# Designing a nanobody against a DUF5666 domain

The target is a DUF5666 domain-containing protein from Bacteria candidate phyla: MTNTDKWEKVEMAPTWDFEESSEMIGTFIITEDKVGPNESKMHTFDVEGSIFGVWGNTVLDDRLKQVQPGDKAKIVYVGLEKSEKSGREYKNFEVYRSKKIGKSDES

The starting nanobody, numbered sequentially along its chain: QVQLQESGGGLVQPGGSLRLSCAASGSTISGKSVGWYRQAPGKQREPVAISASDGTLNYAEPVKGRFTISRDNAQNKVYLQMNSLKPEDTAVYYCWLLDKSIFRFSWGQGTQVTVSS

The predicted pose of the binder on its target:
């Protein structure tokens, strides 16, 4: 880095490190499509006041379809599994949505 | 150096309406996701309304049918029309901007909304 240039620190919201903590509990904000050079999905969560991204995959994307903005959800990284069809490894996840005790049906 | 400045908060009686405004500078909002968050005293921040980069609108369940997010890309502004306000809507409301190309999430300074009789 040279002193003759003006530099701006580029900050990105962190992604959740499931290797460090296999369980994430947060409030779902938004899914963005076509994120990054691989045009992947990114699911954004608010975890206790901090914003985290969760990279999508086929399993996680499908399971998050039942989660709406504002829902509290738990994502549990189960581990690497091997596809019987392709033989390729993929990350497997479980997703839970918080039950709303006493809430009536509403549109 | 994205800057988001909210305005339009205040004190309103239950059933009333307010319109929040968010002026962005240092980045265009066109092509980016924008939205509103709120934080009530002693509670975690929660999303309120989202205008996604693809044009999709999303609302949190407690505000569906009562709040409307909109944007004016030419003026670089985001709005939140809040109708049928309830005491539980009392919070500081924050505008946010997500640049998905670098996954940068920016926040405004917040504007206080108080719903009380």
């Amino acid at each position: 880095m040279t002193n003759t240039d003006k530099w701006e620190k580029v900050e990105m919201a962190p992604t959740w490190d499931f290797e460090e903590s296999s369980e994430m509990i947060g409030t779902f904000i938004i899914t963005e499509d076509k994120v990054g050079p691989n045009e992947s999905k990114m699911h954004t969560f608010d975890v206790e006041g901090s914003i985290f991204g969760v990279w999508g995959n086929t399993v996680l994307d499908d399971r998050l379809k039942q989660v709406q903005p504002g829902d509290k959800a738990k994502i549990v990284y189960v581990g690497l599994e091997k596809s019987e069809k392709s033989g390729r490894e993929y990350k497997n996840f479980e997703v839970y949505r918080s039950k709303k005790i006493g809430k009536s049906d509403e549109s | 150096q994205v800057q988001l400045q909210e305005s339009g908060g205040g004190l309103v009686q239950p059933g009333g309406s307010l319109r929040l405004s968010c002026a962005a500078s240092g980045s265009t909002i066109s092509g980016k996701s924008v939205g509103w968050y709120r934080q009530a005293p002693g509670k975690q921040r929660e999303p309120v309304a989202i205008s996604a980069s693809d044009g999709t609108l999303n609302y949190a369940e407690p505000v569906k049918g009562r709040f409307t997010i909109s944007r004016d890309n030419a003026q670089n502004k985001v709005y939140l029309q809040m109708n049928s306000l309830k005491p539980e809507d009392t919070a500081v409301y924050y505008c946010w901007l997500l640049d998905k190309s670098i996954f940068r999430f920016s926040w405004g300074q917040g504007t206080q909304v108080t719903v009380s009789s």

Every structure and binding effect here is a computer prediction, not a measurement.

## The CDR3 loop

The first design swaps I to F at position 102 and shows essentially unchanged predicted binding. I102 only grazes the target's V10, E11 and M12, and the ring likewise just brushes the last two. A salt bridge appears between binder R45 and target D46, with no clear benefit. The starting sequence remains the working design.

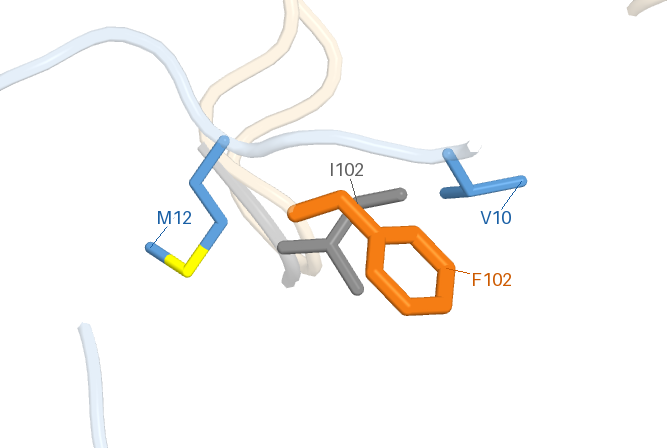
I to F at position 102 near target V10 and M12, with the old side chain gray, the new one orange and target residues blue. Dashes in these pictures mark polar contacts in a single prediction; some don't hold up in repeat predictions, and the text doesn't count them.

With L to N at position 98 in place, the target is engaged less well in the prediction. Leucine rests against target E32, while the asparagine variant cannot be placed reliably. A smaller, polar group may fill this spot poorly, and L98 stays.

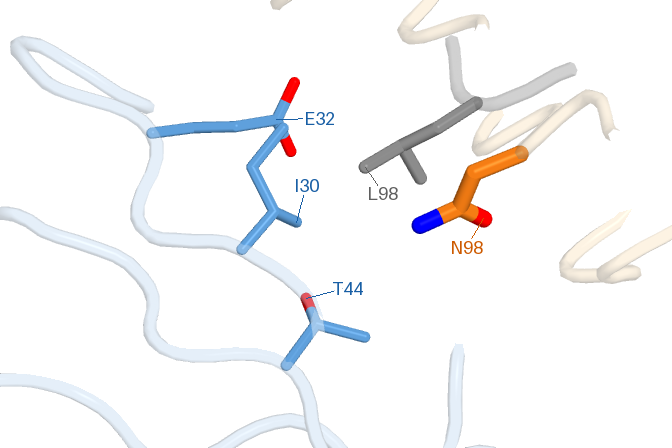
L to N at position 98, beside target I30, E32 and T44.

Swapping Y to I at position 59 and F to L at position 103 is expected to leave affinity about intact. Position 59 loses a faint touch on target P69. L103 keeps the backbone hydrogen bond to target A13 and still leans on M42, trading side-chain contact with A13 and G53 for V35 and W55. A ring seems optional here, but neither swap is kept.

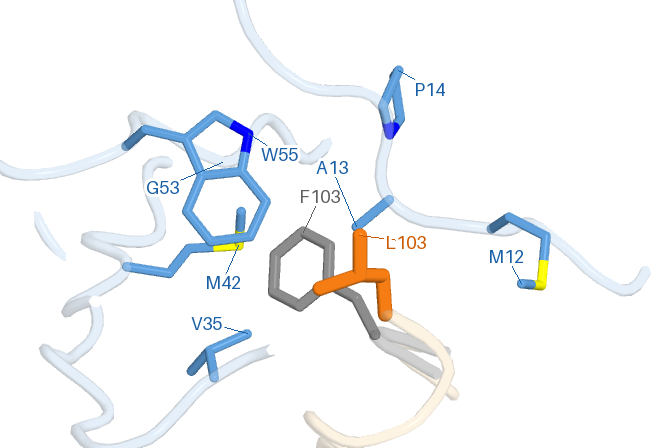
F to L at position 103, among target A13, V35, M42, G53 and W55.

Next comes F to S at position 103, and the predicted verdict is an impaired binder. No convincing bound arrangement emerges. Serine probably cannot cover the nonpolar surface around target M42 as phenylalanine and leucine do, so F103 stays.

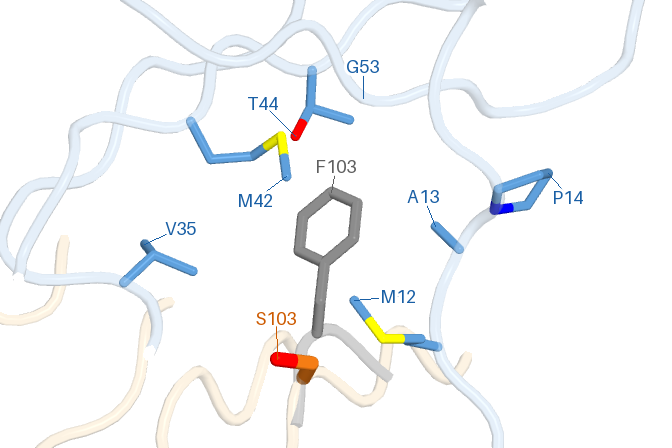
F to S at position 103, near target A13, M42 and G53.

## CDR1, CDR2 and the target strand around I30

The binder is changed by A to M at position 52, with no net effect on predicted binding. Methionine turns a glancing touch on target I30 into real packing, but binder W96 loses contact with target I29. The two may cancel, and the swap is dropped.

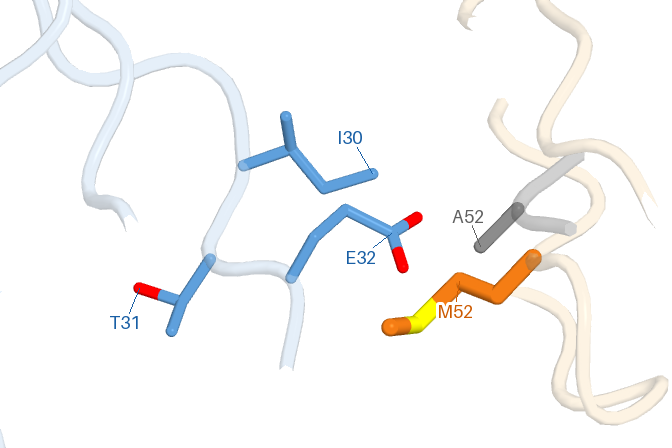
A to M at position 52, beside target I30, T31 and E32.

Carrying S to H at position 33 and K to L at position 100, the binder is predicted to bind worse than the working design. S33 hydrogen-bonds to target E32, while K100 lies along E32 and V35 and bonds to the backbone of D33. Histidine may crowd the site, and leucine cannot make lysine's hydrogen bond. With the variant's placement uncertain, neither can be singled out, and both are discarded.

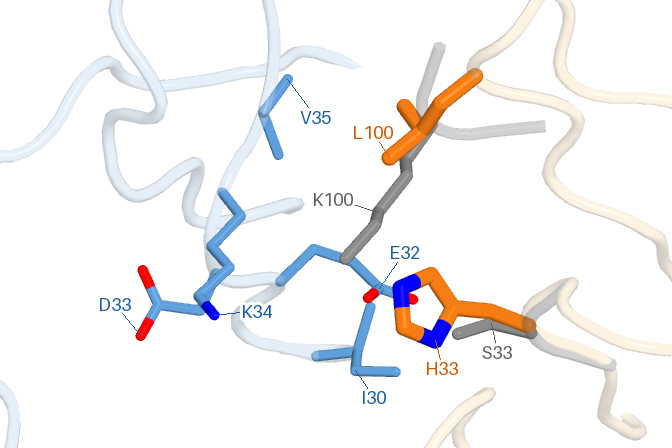
S to H at position 33 and K to L at position 100, laid onto the earlier pose near target E32, D33 and V35.

The variant with A to P at position 52 and F to V at position 103 shows poorer predicted binding. It has no dependable position on the target. Proline could distort CDR2, or valine could be too short to replace the ring against target M42. The working design stands.

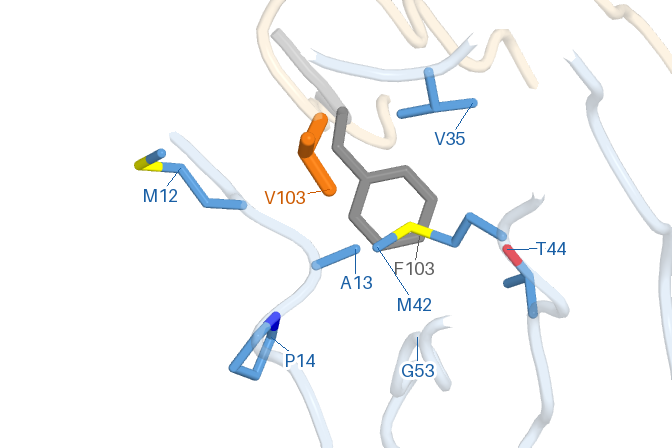
F to V at position 103, near target A13, M42 and G53.

With L to Y at position 98 and F to L at position 105, modelled engagement of the target is weaker. The original residues meet target E32 and I51 respectively, but the new complex is too uncertain to read. Either the added hydroxyl-bearing ring or the lost phenyl ring could be responsible, and neither swap is kept.

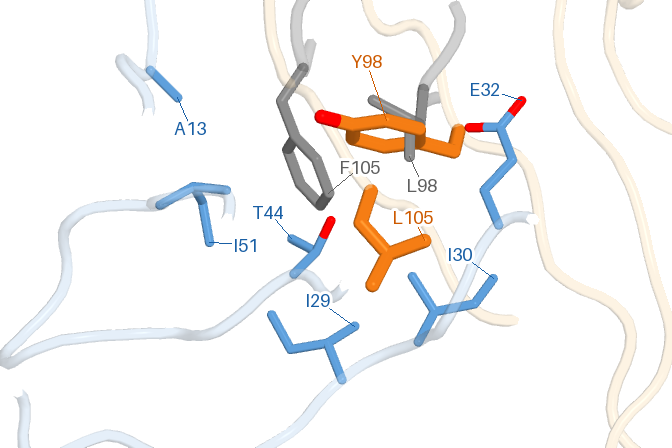
L to Y at position 98 and F to L at position 105, near target E32 and I51.

Swapping S to G at position 33 and Y to V at position 59 is expected to raise affinity greatly. Position 33 now bonds to target E32 through its backbone instead of a hydroxyl, and binder S53 adds a backbone bond to E32 too. Removing the side chain may let the glutamate nestle against both loops, although L98 loosens its contact with it. V59 only skims target Q68 and P69, while binder P47 settles onto P69. The credit cannot be divided, and this pair becomes the working design.

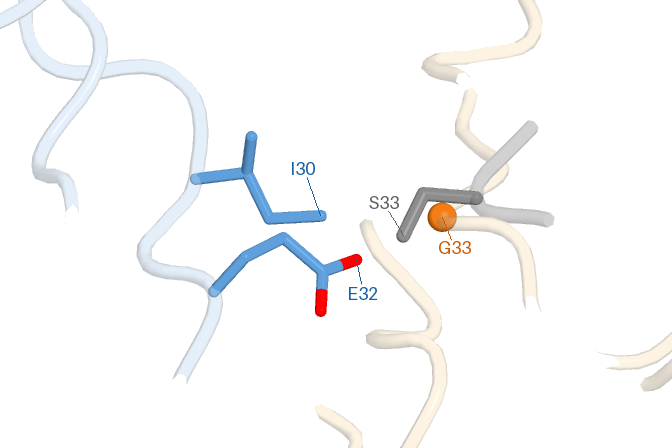
S to G at position 33, beside target I30 and E32.

## Around the target's E32

For S to T at position 53, the predicted verdict is a severely impaired binder. S53 holds target E32 through both backbone and side chain, whereas the threonine variant finds no reliable fit. Threonine retains a hydroxyl, so its extra methyl group probably disturbs a tight geometry. Serine stays.

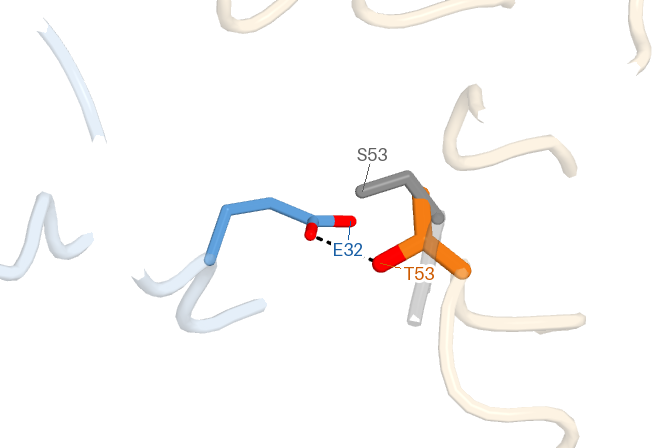
S to T at position 53, next to target E32.

The binder is changed by L to F at position 98, and what follows is enhanced predicted binding. In the working design, leucine merely brushes target I30, E32 and T44. The larger ring rests against E32, plausibly filling a gap along the glutamate's nonpolar stem. Binder F103 also exchanges target G53 for V35 and W55. F98 joins the working design.

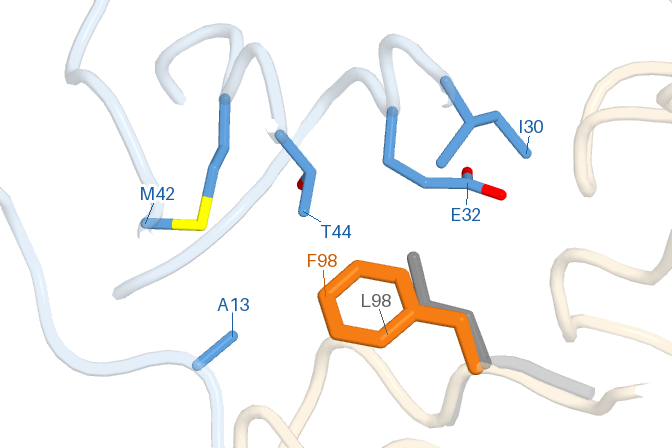
L to F at position 98, among target I30, E32 and T44.

Carrying G to S at position 33, N to T at position 58, V to Y at position 59 and F to L at position 98, the binder is predicted to bind far worse. Three swaps restore starting residues, and the backbone bonds from positions 33 and 53 to target E32 vanish. T58 still touches target P69 but lacks asparagine's hydrogen bond to Q68. The reversions could explain the drop, so threonine cannot be judged alone. All four are dropped.

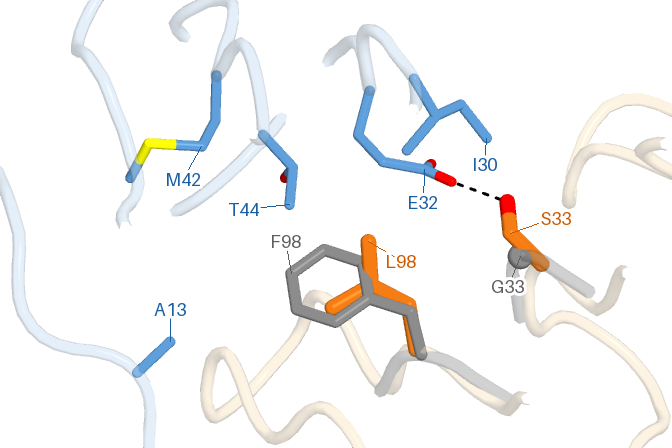
G to S at position 33 and F to L at position 98, around target I30 and E32.

## The nonpolar face around I29 and M42

The variant with W to Y at position 96 shows much poorer predicted binding. Tryptophan covers target I29 and I30, and with tyrosine no trustworthy complex forms. The smaller ring and its hydroxyl seem a poor match for two isoleucines, so W96 stays.

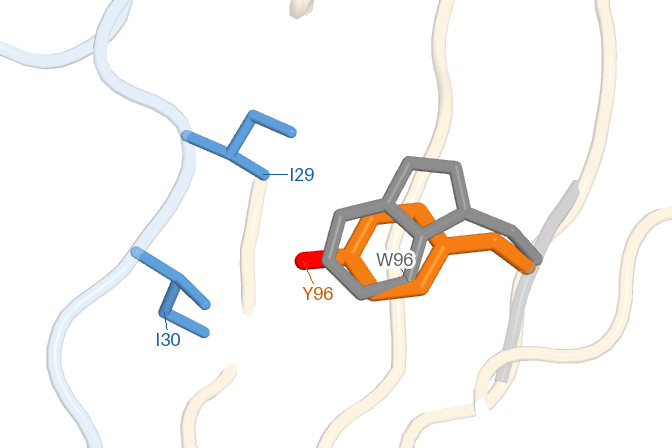
W to Y at position 96, against target I29 and I30.

With G to S at position 33, V to Y at position 59, F to L at position 98 and F to Y at position 103, the target is engaged far less well in the prediction. Y103 keeps the backbone bond to target A13 and adds a hydrogen bond to T44. However, the binder shifts, and the backbone bonds to target E32 disappear again. The recurring reversions are the likelier cause, leaving tyrosine's own effect unclear. Nothing carries forward.

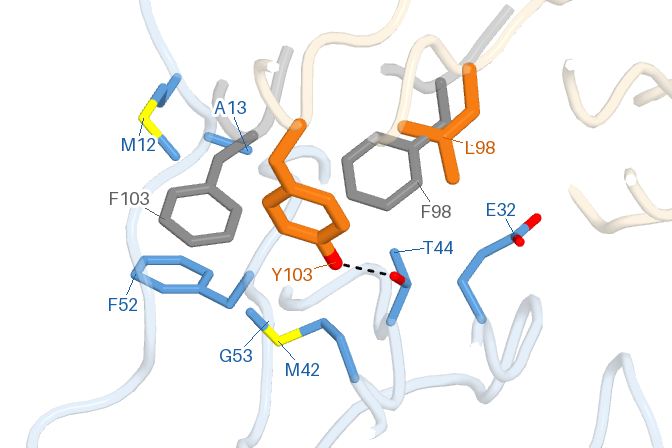
F to Y at position 103 and F to L at position 98, near target A13, E32, M42 and T44.

Swapping I to N at position 50 is expected to raise affinity. Isoleucine touches target I30 and P69. Asparagine keeps the I30 contact and hydrogen-bonds to the backbone of I29, though binder N58 loses its bond to target Q68. Even a greasy strand has polar backbone groups, and satisfying one probably explains the gain. N50 enters the working design.

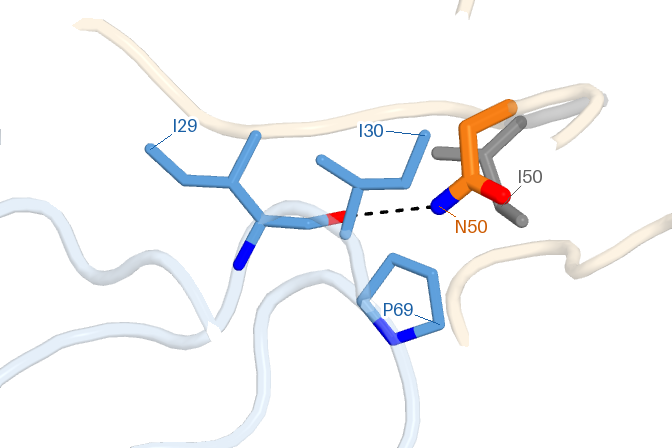
I to N at position 50, beside target I29, I30 and P69.

## The target's V10 to A13 segment

For R to Q at position 104, the predicted verdict is an equivalent binder. Both side chains lie against target V10 and M12, suggesting that the stem matters more than the charge. The working design keeps arginine.

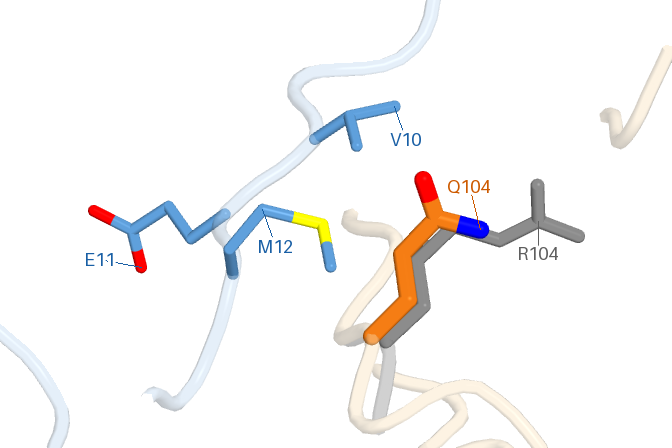
R to Q at position 104, along target V10, E11 and M12.

The binder is changed by N to M at position 58, F to M at position 103, R to Q at position 104 and F to M at position 105, and predicted binding improves. M58 extends its contact from target P69 to F28 and Q68. M103 and M105 touch less of the target than the rings did, but preserve their backbone bonds to A13 and E11. Q104 sits as before, and binder Y37 regains a hydrogen bond to target D46. Broader packing at position 58 may help, though it is never tested alone. All four enter the working design.

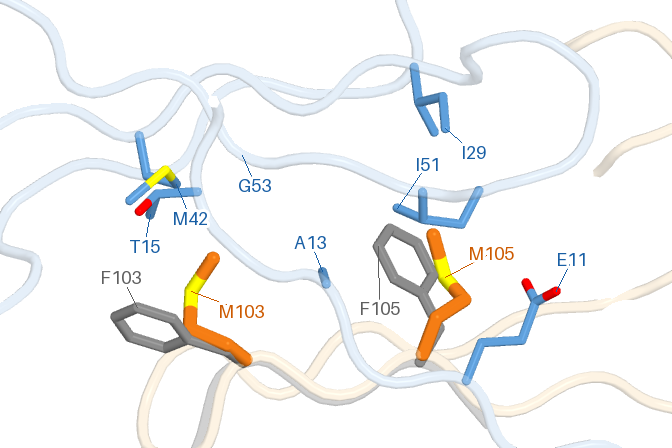
F to M at positions 103 and 105, near target E11, A13, I29 and M42.

## Back along I29 to E32

Carrying F to K at position 98, the binder is predicted to bind far worse than the working design. Lysine forms a salt bridge with target E32 and touches T44. However, binder S53 loses its hydrogen bonds to E32, and binder K100 loses its salt bridge. The new charge appears to displace the glutamate's existing partners, so F98 stays.

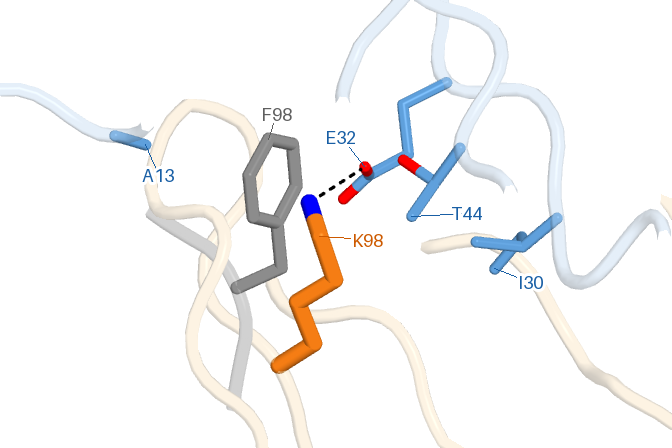
F to K at position 98, near target I30, E32 and T44.

The variant with N to F at position 50 shows much poorer predicted binding. It cannot be placed with any certainty. Phenylalanine cannot make asparagine's bond to the backbone of target I29, and since isoleucine fits here without that bond, bulk is probably a problem too. N50 stays.

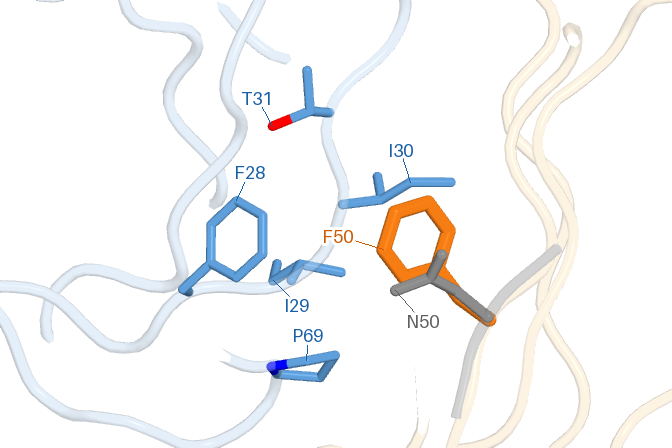
N to F at position 50, laid onto the earlier pose near target I29, I30 and P69.

## What this target wants

The best design carries G33, N50, M58, V59, F98, M103, Q104 and M105. It has a confidently modelled interface and is predicted to bind far better than the start.

Its sequence is: QVQLQESGGGLVQPGGSLRLSCAASGSTISGKGVGWYRQAPGKQREPVANSASDGTLMVAEPVKGRFTISRDNAQNKVYLQMNSLKPEDTAVYYCWLFDKSIMQMSWGQGTQVTVSS

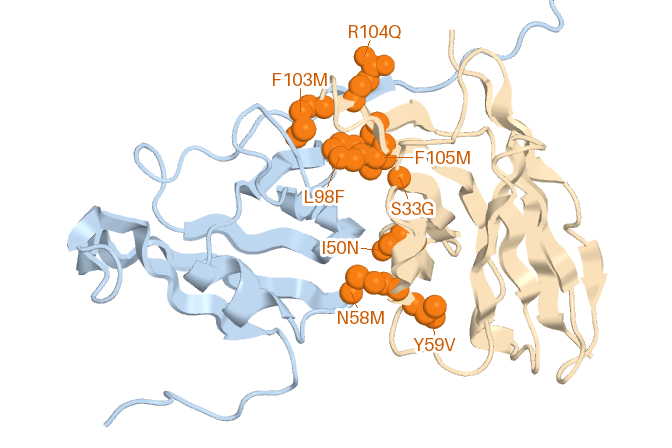
The final complex, with the target pale blue, the binder pale orange and side chains that differ from the start as orange spheres.

The predictions favor a close fit around target E32, with binder G33 (tested alongside V59) and S53 supplying hydrogen bonds, K100 the charge and F98 a nonpolar wall. Along target I29 and I30, they favor the broad ring of W96 and a compact backbone-bonding partner in N50. Binder Y37 and R45 hold target D46, and P47 and M58 cover P69, though these are not tested individually.

Binder position 103 appears to need a sizeable hydrophobic side chain against target M42, while the backbone at 103 and 105 pairs with target A13 and E11. Positions 102 and 104 tolerate the swaps tried.

The predictions argue against threonine at binder position 53, tyrosine at 96, phenylalanine at 50, serine at 103, and asparagine or lysine at 98. Above all, they favor preserving the bonds around target E32, even over adding a new salt bridge.